# Shaping a nanobody loop against a strand edge of DndE

An exposed β-strand poses a particular chemical problem: its backbone offers hydrogen bonds to almost any extended peptide, so recognition must also draw on the side chains around it. The site studied here, on the DNA sulfur modification protein DndE from Candidatus Thiosymbion oneisti, combined such a strand with nonpolar and charged residues. All structures and outcomes were predicted computationally, and none was checked by experiment.

Target sequence: MKPPVDHIRISSKGKETLIKLKKRTGIAHWNQLCRLALCRSLHLATKPTLPGPLDTAIEIDWKTFAGQYDSIFSALLLIRASRDGVRVDSPEELTSYVRAHLERGISTLNSIKALGDVVVQQVRI

Starting nanobody: QVQLQESGGGLVQAGSSLRLACAATGSQIIVITSGWYRQAPGKQRGMVAIINRNGRINYADSVKGRFTISRDNAKNTVYLQMNSLKPEDTATYYCHAKALSPDDNIRIFDDYWGQGTQVTVSS

Computed backbone of the complex, before any changes:
């Protein structure tokens, strides 16, 4: 299955939030936190939207981002994009859609207080 | 850590010229873009001129034909030549650099800002 995007891109605001999440969770790797963020956003039933034009502060190629989850993330994003009325044959719309999921997912992870505290303590084993 | 230092601001009459300089010092990093932004009282900071690593230049419409950005890579310095200055150009001018700091096979981009230099153009 072809990936929906060649790269994922995270805004400066998203980067700042991921830095805080690294400290709270003890998770050292950007791509692992971005995978969690995608999963959190895909769990929400609503279509994500971008708040406006975004800069790029982190850029990760799809293969490095997805790792072993390449096929499942590609399938989930394409199925969900179709259900959300996004043109899956439009690279521009898919890029914006994936960015919206990641930005929403990062924000959603930051608001989960108990997850950050609990994960940090358990990961230290 | 990159530090940016602006110089060349001041008070001039309309129609005059000024040349701003922005010197970069600090750690080895890859500069992707450099440029100038300005902010007048009560307004948002706006782009004036940007020069990319490959030499591509963008200007705000309000300064095209009057301002020229240039770069001296040997001195790590970016210049803004401001000709035919108007009172509307009155603002604090900020030097900006976007630079790449590679980390764990992931491209991390950081923004660096100077402290600002005042340009005041009287009628």
């Amino acid at each position: 299955m072809k990936p929906p995007v060649d790269h994922i891109r995270i805004s400066s605001k998203g980067k700042e939030t991921l830095i805080k999440l690294k400290k709270r969770t003890g998770i050292a790797h950007w791509n692992q936190l971005c995978r969690l963020a995608l999963c959190r956003s895909l769990h929400l039933a609503t279509k994500p939207t971008l708040p406006g034009p975004l800069d790029t502060a982190i850029e990760i190629d799809w293969k490095t981002f997805a790792g072993q989850y390449d096929s499942i993330f590609s399938a989930l994003l394409l199925i969900r994009a179709s259900r959300d009325g996004v043109r899956v044959d439009s690279p521009e719309e898919l890029t914006s859609y994936v960015r919206a999921h990641l930005e929403r997912g990062i924000s959603t992870l930051n608001s989960i207080k108990a997850l950050g505290d609990v994960v940090v303590q358990q990961v230290r084993i | 850590q990159v530090q940016l230092q602006e110089s060349g601001g001041g008070l001039v009459q309309a129609g005059s010229s000024l040349r701003l300089a922005c010197a970069a010092t600090g750690s080895q990093i890859i500069v992707i873009t450099s440029g100038w932004y300005r902010q007048a009282p009560g307004k948002q900071r706006g782009m004036v001129a940007i020069i990319n690593r490959n030499g591509r230049i963008n200007y705000a419409d309000s300064v095209k034909g009057r301002f020229t950005i240039s770069r001296d890579n040997a001195k790590n310095t970016v210049y803004l030549q401001m000709n035919s200055l108007k009172p509307e150009d009155t603002a604090t001018y900020y030097c900006h650099a976007k630079a790449l700091s590679p980390d764990d096979n992931i491209r991390i981009f950081d923004d660096y800002w100077g402290q600002g230099t005042q340009v005041t153009v009287s009628s």

Residues were numbered sequentially along each chain, without an antibody scheme. The starting nanobody engaged DndE through CDR3. Its R107 and F109 paired with the backbone of target E59 and A57, I106 and I108 lay against target W30, and R107 and D110 formed salt bridges with target E59 and K15. Each variant was built on the best design so far, termed the parent sequence, and all mutations were in the nanobody.

## D103E

D103 had no steady contact with the target. Under D103E, predicted affinity went up. E103 formed a hydrogen bond to target W30, probably because the extra methylene brought its carboxylate within reach of the indole NH. This variant became the parent sequence.

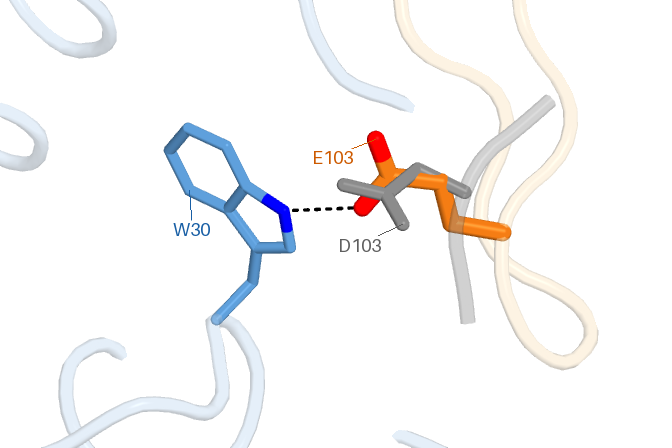
D103E beside target W30, with the old side chain gray, the new one orange and the target blue. Each close-up shows one of several predicted models, with close polar atoms joined by dashes; the description keeps to bonds found in a majority of the models.

## D104E, I106V, I108N and F109V

D104 grazed target T64, I106 and I108 shared target W30, and F109 rested on target A57. With these four mutations in place, predicted binding fell sharply. No reliable pose emerged. A polar amide at 108 may have suited the nonpolar surface poorly, although no mutation was isolated.

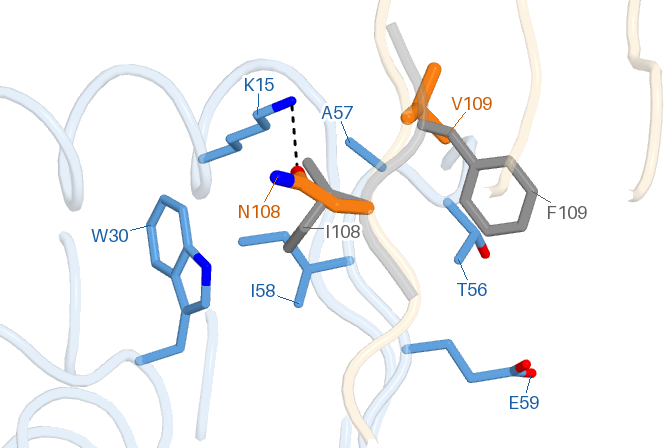
F109V and I108N near target K15, W30, A57 and I58.

## F109W

F109 lay against target A57, and its backbone hydrogen-bonded to A57 and K15. In terms of predicted binding, F109W was a step backward from the parent sequence. W109 kept those bonds and spread across target T56, A57, I58 and E59. The wider contact did not explain the loss, though the larger ring may have been awkward to accommodate.

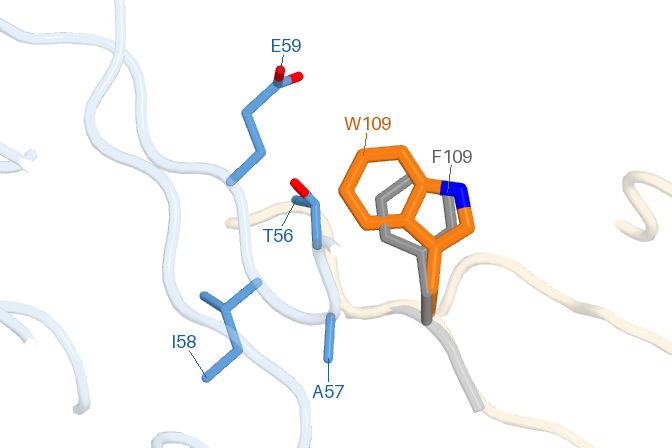
F109W beside target T56, A57, I58 and E59.

## D104N, N105R and I108L

D104 and N105 brushed the target around T64, while I108 sat against target W30 and I58. Under these mutations, computed affinity went down. The nanobody could not be placed with confidence, leaving the cause unresolved.

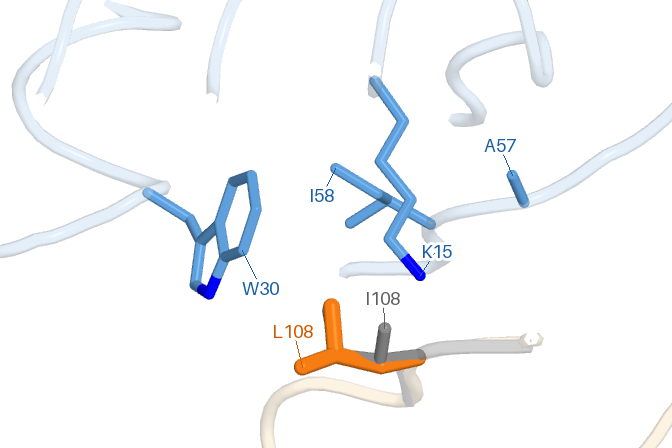
I108L near target K15, W30, A57 and I58.

## I106S

I106 nestled against target W30 and I60. With I106S in place, predicted binding fell, and the pose became uncertain. A small, polar serine presumably could not cover the indole and aliphatic surface as a branched hydrocarbon did.

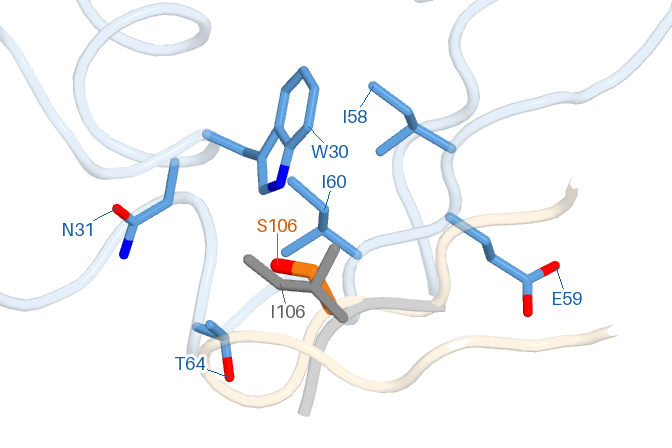
I106S with target W30, I60 and their neighbours.

## E103D, R107S, F109Y and D110L

E103 bonded to target W30, R107 to H7 and E59, F109 to A57 and K15, and D110 to K15. In terms of predicted binding, this set was a large step backward. No dependable complex was obtained. Removing both salt-bridging side chains was a plausible cause, confounded by the other two mutations.

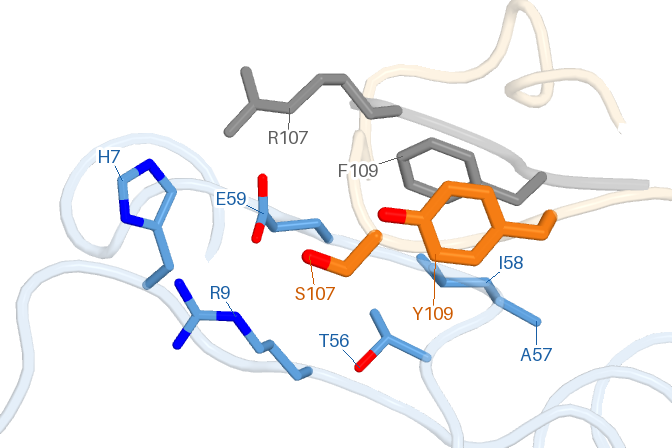
R107S and F109Y superposed on the parent pose, near target H7, A57 and E59.

## I29Y, K98H and I106V

I29 in CDR1 and K98 in CDR3 lacked stable target contacts, whereas I106 touched target W30 and I60. Under these mutations, modelled affinity went up, and all three were carried forward. V106 retained both partners, while Y29 and H98 gained none. Valine thus appeared large enough for the site, but the contacts did not reveal the source of the gain.

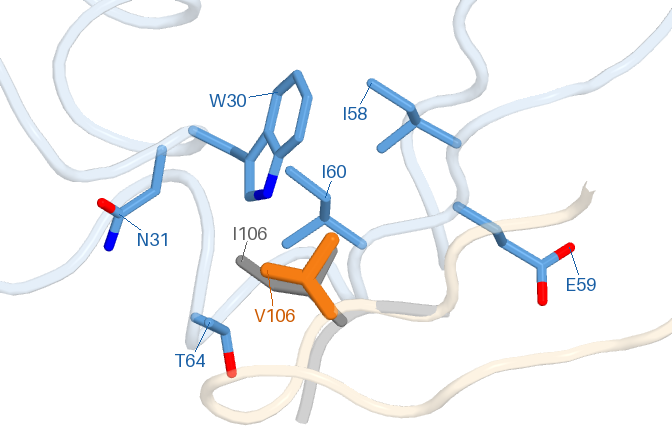
I106V with target W30, I60 and surrounding residues.

## R107D, F109L and D110E

R107 paired with target E59, F109 with A57, and D110 with K15. With all three replaced, predicted binding fell steeply, and no pose was well defined. An aspartate at 107 would face the like charge of E59, so repulsion may have contributed.

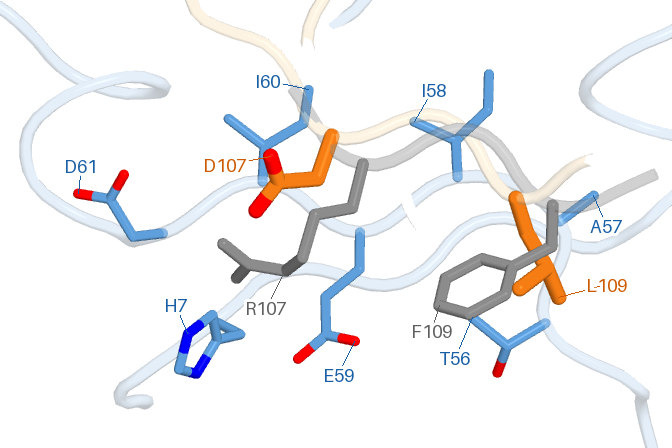
F109L and R107D near target A57, E59 and D61.

## S101T

S101, in CDR3, made no lasting target contact. In terms of predicted binding, S101T was neither a gain nor a loss, and it was not retained. T101 also found no partner, although nanobody R107 acquired a salt bridge with target D61.

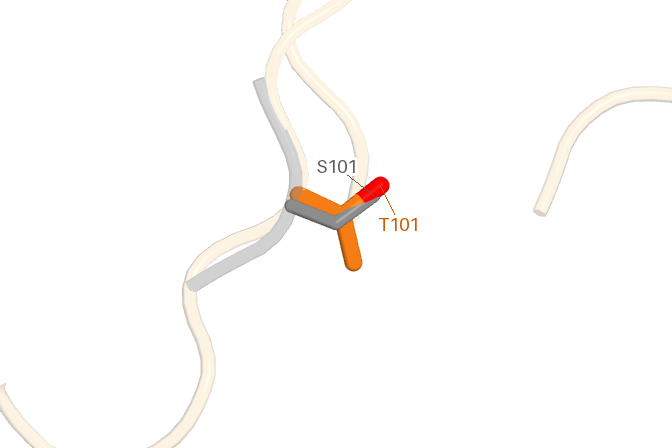
S101T, with no target residue close enough to draw.

## V106I, R107L, F109W and D110Y

V106 contacted target W30 and I60, while R107, F109 and D110 held target E59, A57 and K15. Under this combination, predicted affinity went down greatly, and the docking was unreliable. The likely burdens were the two lost charges and W109, already unfavourable alone.

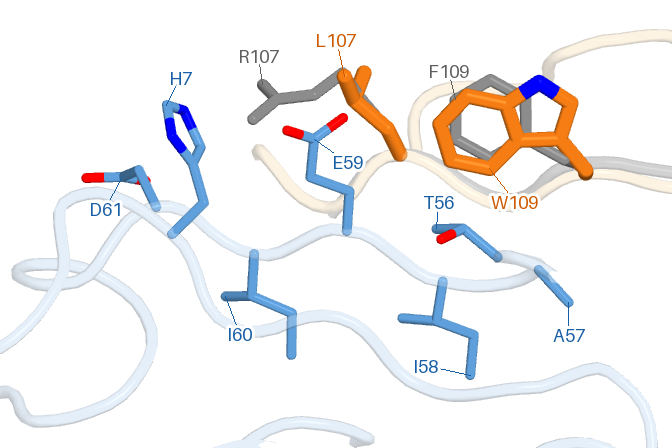
F109W and R107L near target H7, A57 and E59.

## D104Y, R107N, I108F and D110L

D104 skimmed target H29 and T64, I108 met target K15, W30 and I58, and R107 and D110 supplied the salt bridges. With these mutations in place, computed binding fell markedly. No trustworthy pose remained, perhaps because lost charge pairing was compounded by crowding at 108.

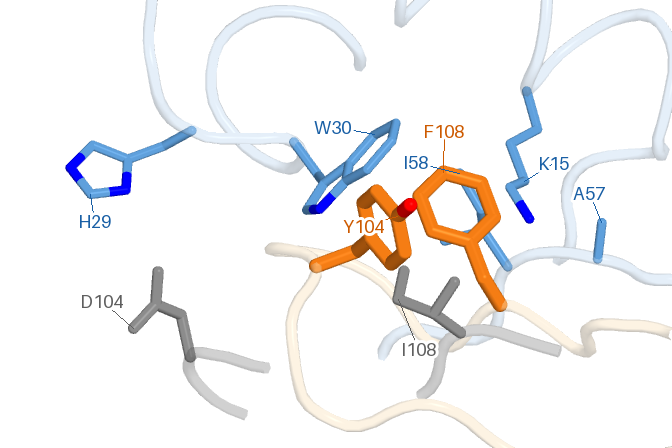
I108F and D104Y overlaid on the parent pose, near target H29, W30 and I58.

## D104E, N105Y and V106I

D104 and N105 lightly touched the target around T64, and V106 lay on target W30 and I60. In terms of predicted binding, this variant was a major step backward. Y105 hydrogen-bonded to target H29 and the W30 backbone and leaned on N31 and T64. I106 kept its partners, but E104 had none, and nanobody I108 lost target I58. The tyrosine may have gained peripheral contacts at the expense of central packing.

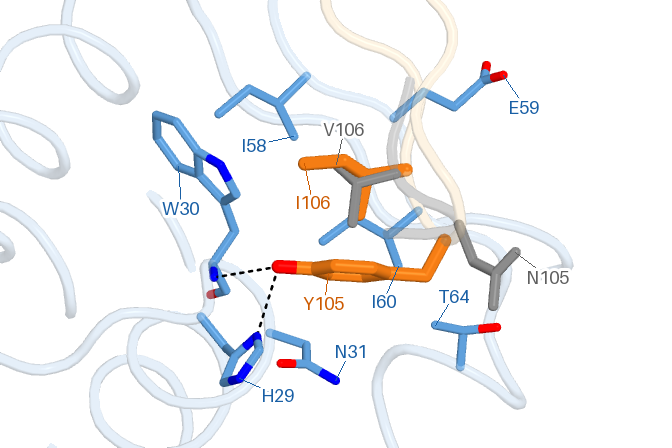
V106I and N105Y near target H29, W30, N31 and I60.

## V106P, R107I and D110E

V106 covered target W30 and I60, while R107 and D110 paired with target E59 and K15. Under these mutations, expected affinity went down sharply, with no clear pose. Proline may have distorted the backbone beside the strand pairing, and isoleucine could not replace arginine's charge.

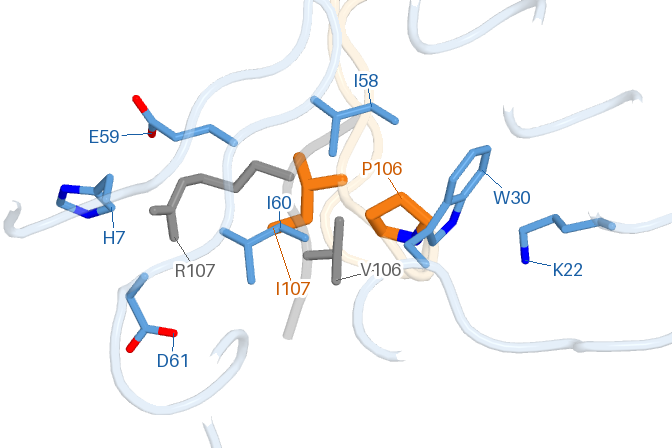
R107I and V106P placed on the parent pose, near target W30, E59 and I60.

## L100M and I108L

L100, in CDR3, had no steady partner, whereas I108 touched target K15, W30 and I58. With both mutations in place, predicted binding rose, giving a new parent sequence. L108 kept W30 and I58, and M100 made no stable contact. Nanobody R107 gained a salt bridge to target D61, while F109 lost its bond to K15. Leucine may have fitted the nonpolar surface better, but its effect was not separated from that of M100.

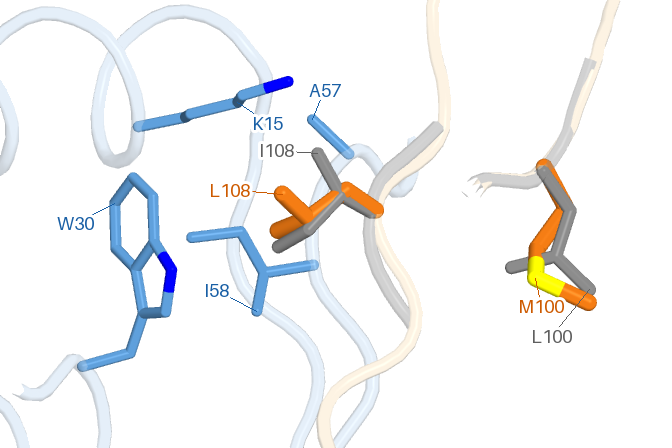
I108L and L100M, with target K15, W30, A57 and I58.

## R53S, R56N, P102I and D104N

Nanobody R53 and R56 in CDR2 and P102 in CDR3 had no persistent contacts, and D104 only grazed target H29. In terms of predicted binding, the set was an improvement over the parent sequence and was adopted. N104 hydrogen-bonded to H29, and F109 regained its backbone bond to target K15. The amide plausibly suited H29 better, although the other mutations, still without contacts, could have acted through charge or loop shape.

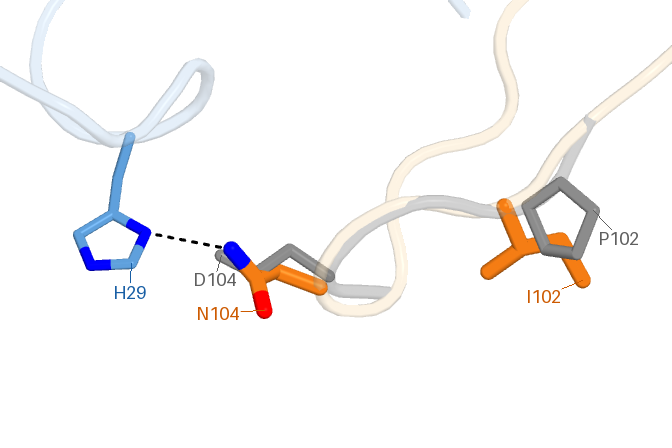
D104N and P102I, with target H29.

## N58K and A99I

Neither nanobody N58 in CDR2 nor A99 in CDR3 engaged the target consistently. Under N58K and A99I, predicted affinity held steady, probably because both positions stayed outside the interface. The parent sequence was kept.

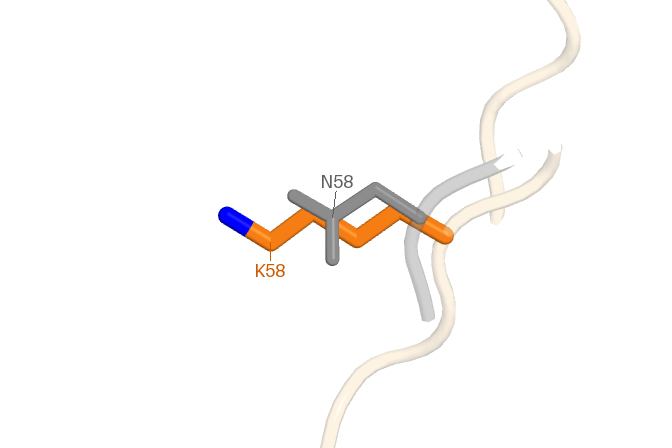
N58K, with no target residue near enough to show.

## V106T, R107Q and F109S

V106 rested on target W30 and I60, R107 engaged target H7, E59 and D61, and F109 covered target A57. With these mutations in place, modelled binding fell heavily, and no credible pose was found. Neutral polar side chains probably weakened packing and charge pairing together.

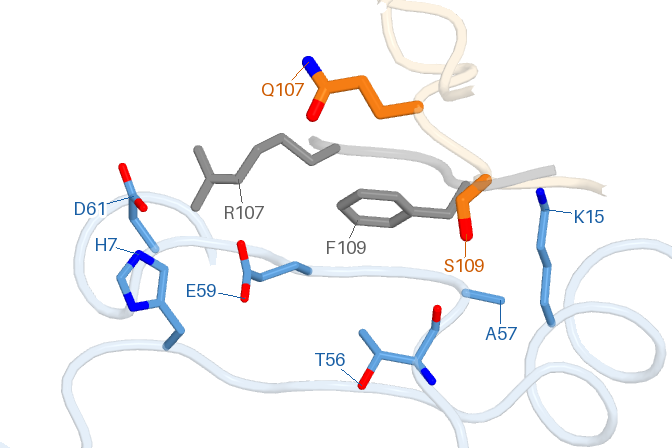
R107Q and F109S superposed on the parent pose, near target H7, A57, E59 and D61.

## N54G and N105R

N54 in CDR2 had no regular contact, and N105 brushed target T64. In terms of predicted binding, the pair was neither a gain nor a loss, and it was not adopted. G54 found no partner, and R105 only skimmed target D61 and T64. N104, R105 and L108 had been unfavourable together earlier, which suggested that their effect depended on the surrounding sequence.

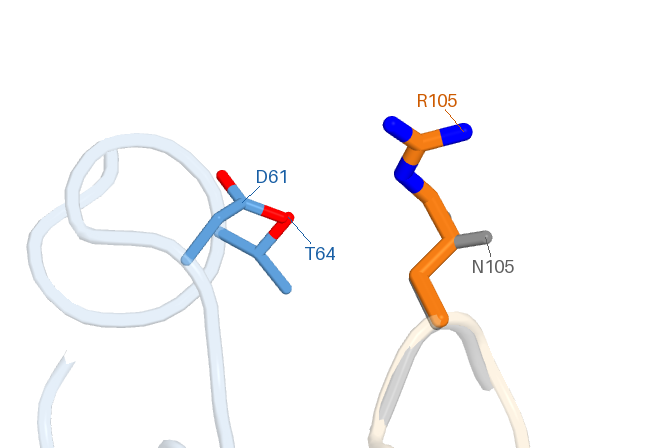
N105R near target D61 and T64.

## The resulting design and the preferences of the site

The best design carried I29Y, R53S, R56N, K98H, L100M, P102I, D103E, D104N, I106V and I108L. It was predicted to bind far better than the starting nanobody, with moderate confidence in its interface.

Final sequence: QVQLQESGGGLVQAGSSLRLACAATGSQYIVITSGWYRQAPGKQRGMVAIINSNGNINYADSVKGRFTISRDNAKNTVYLQMNSLKPEDTATYYCHAHAMSIENNVRLFDDYWGQGTQVTVSS

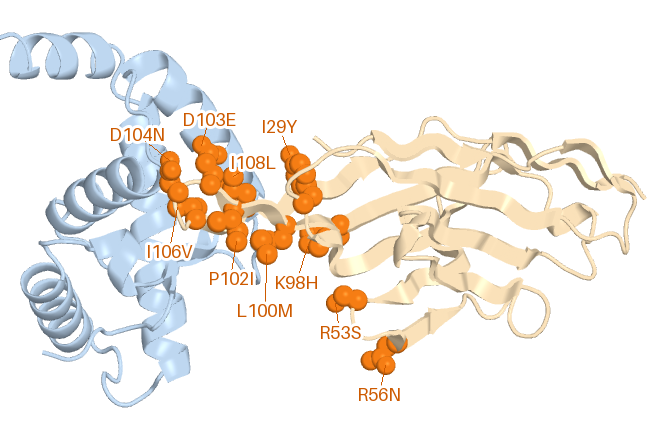
The final complex, with the target pale blue, the nanobody pale orange and side chains that differ from the start as orange spheres.

The predictions favoured a CDR3 whose residues 107 and 109 paired with the backbone of target E59 and A57. Aliphatic side chains at 106 and 108, valine and leucine in the best design, covered target W30, I58 and I60, and phenylalanine was preferred at 109. Arginine at 107 complemented target E59 and D61, and aspartate at 110 complemented target K15, although neither was mutated alone. At the rim, glutamate at 103 and asparagine at 104 supplied hydrogen bonds to target W30 and H29.

The predictions disfavoured serine at 106, tryptophan at 109, and combinations that made the nonpolar positions polar or removed the charge pairs. They favoured adding peripheral contacts only where the central packing stayed intact.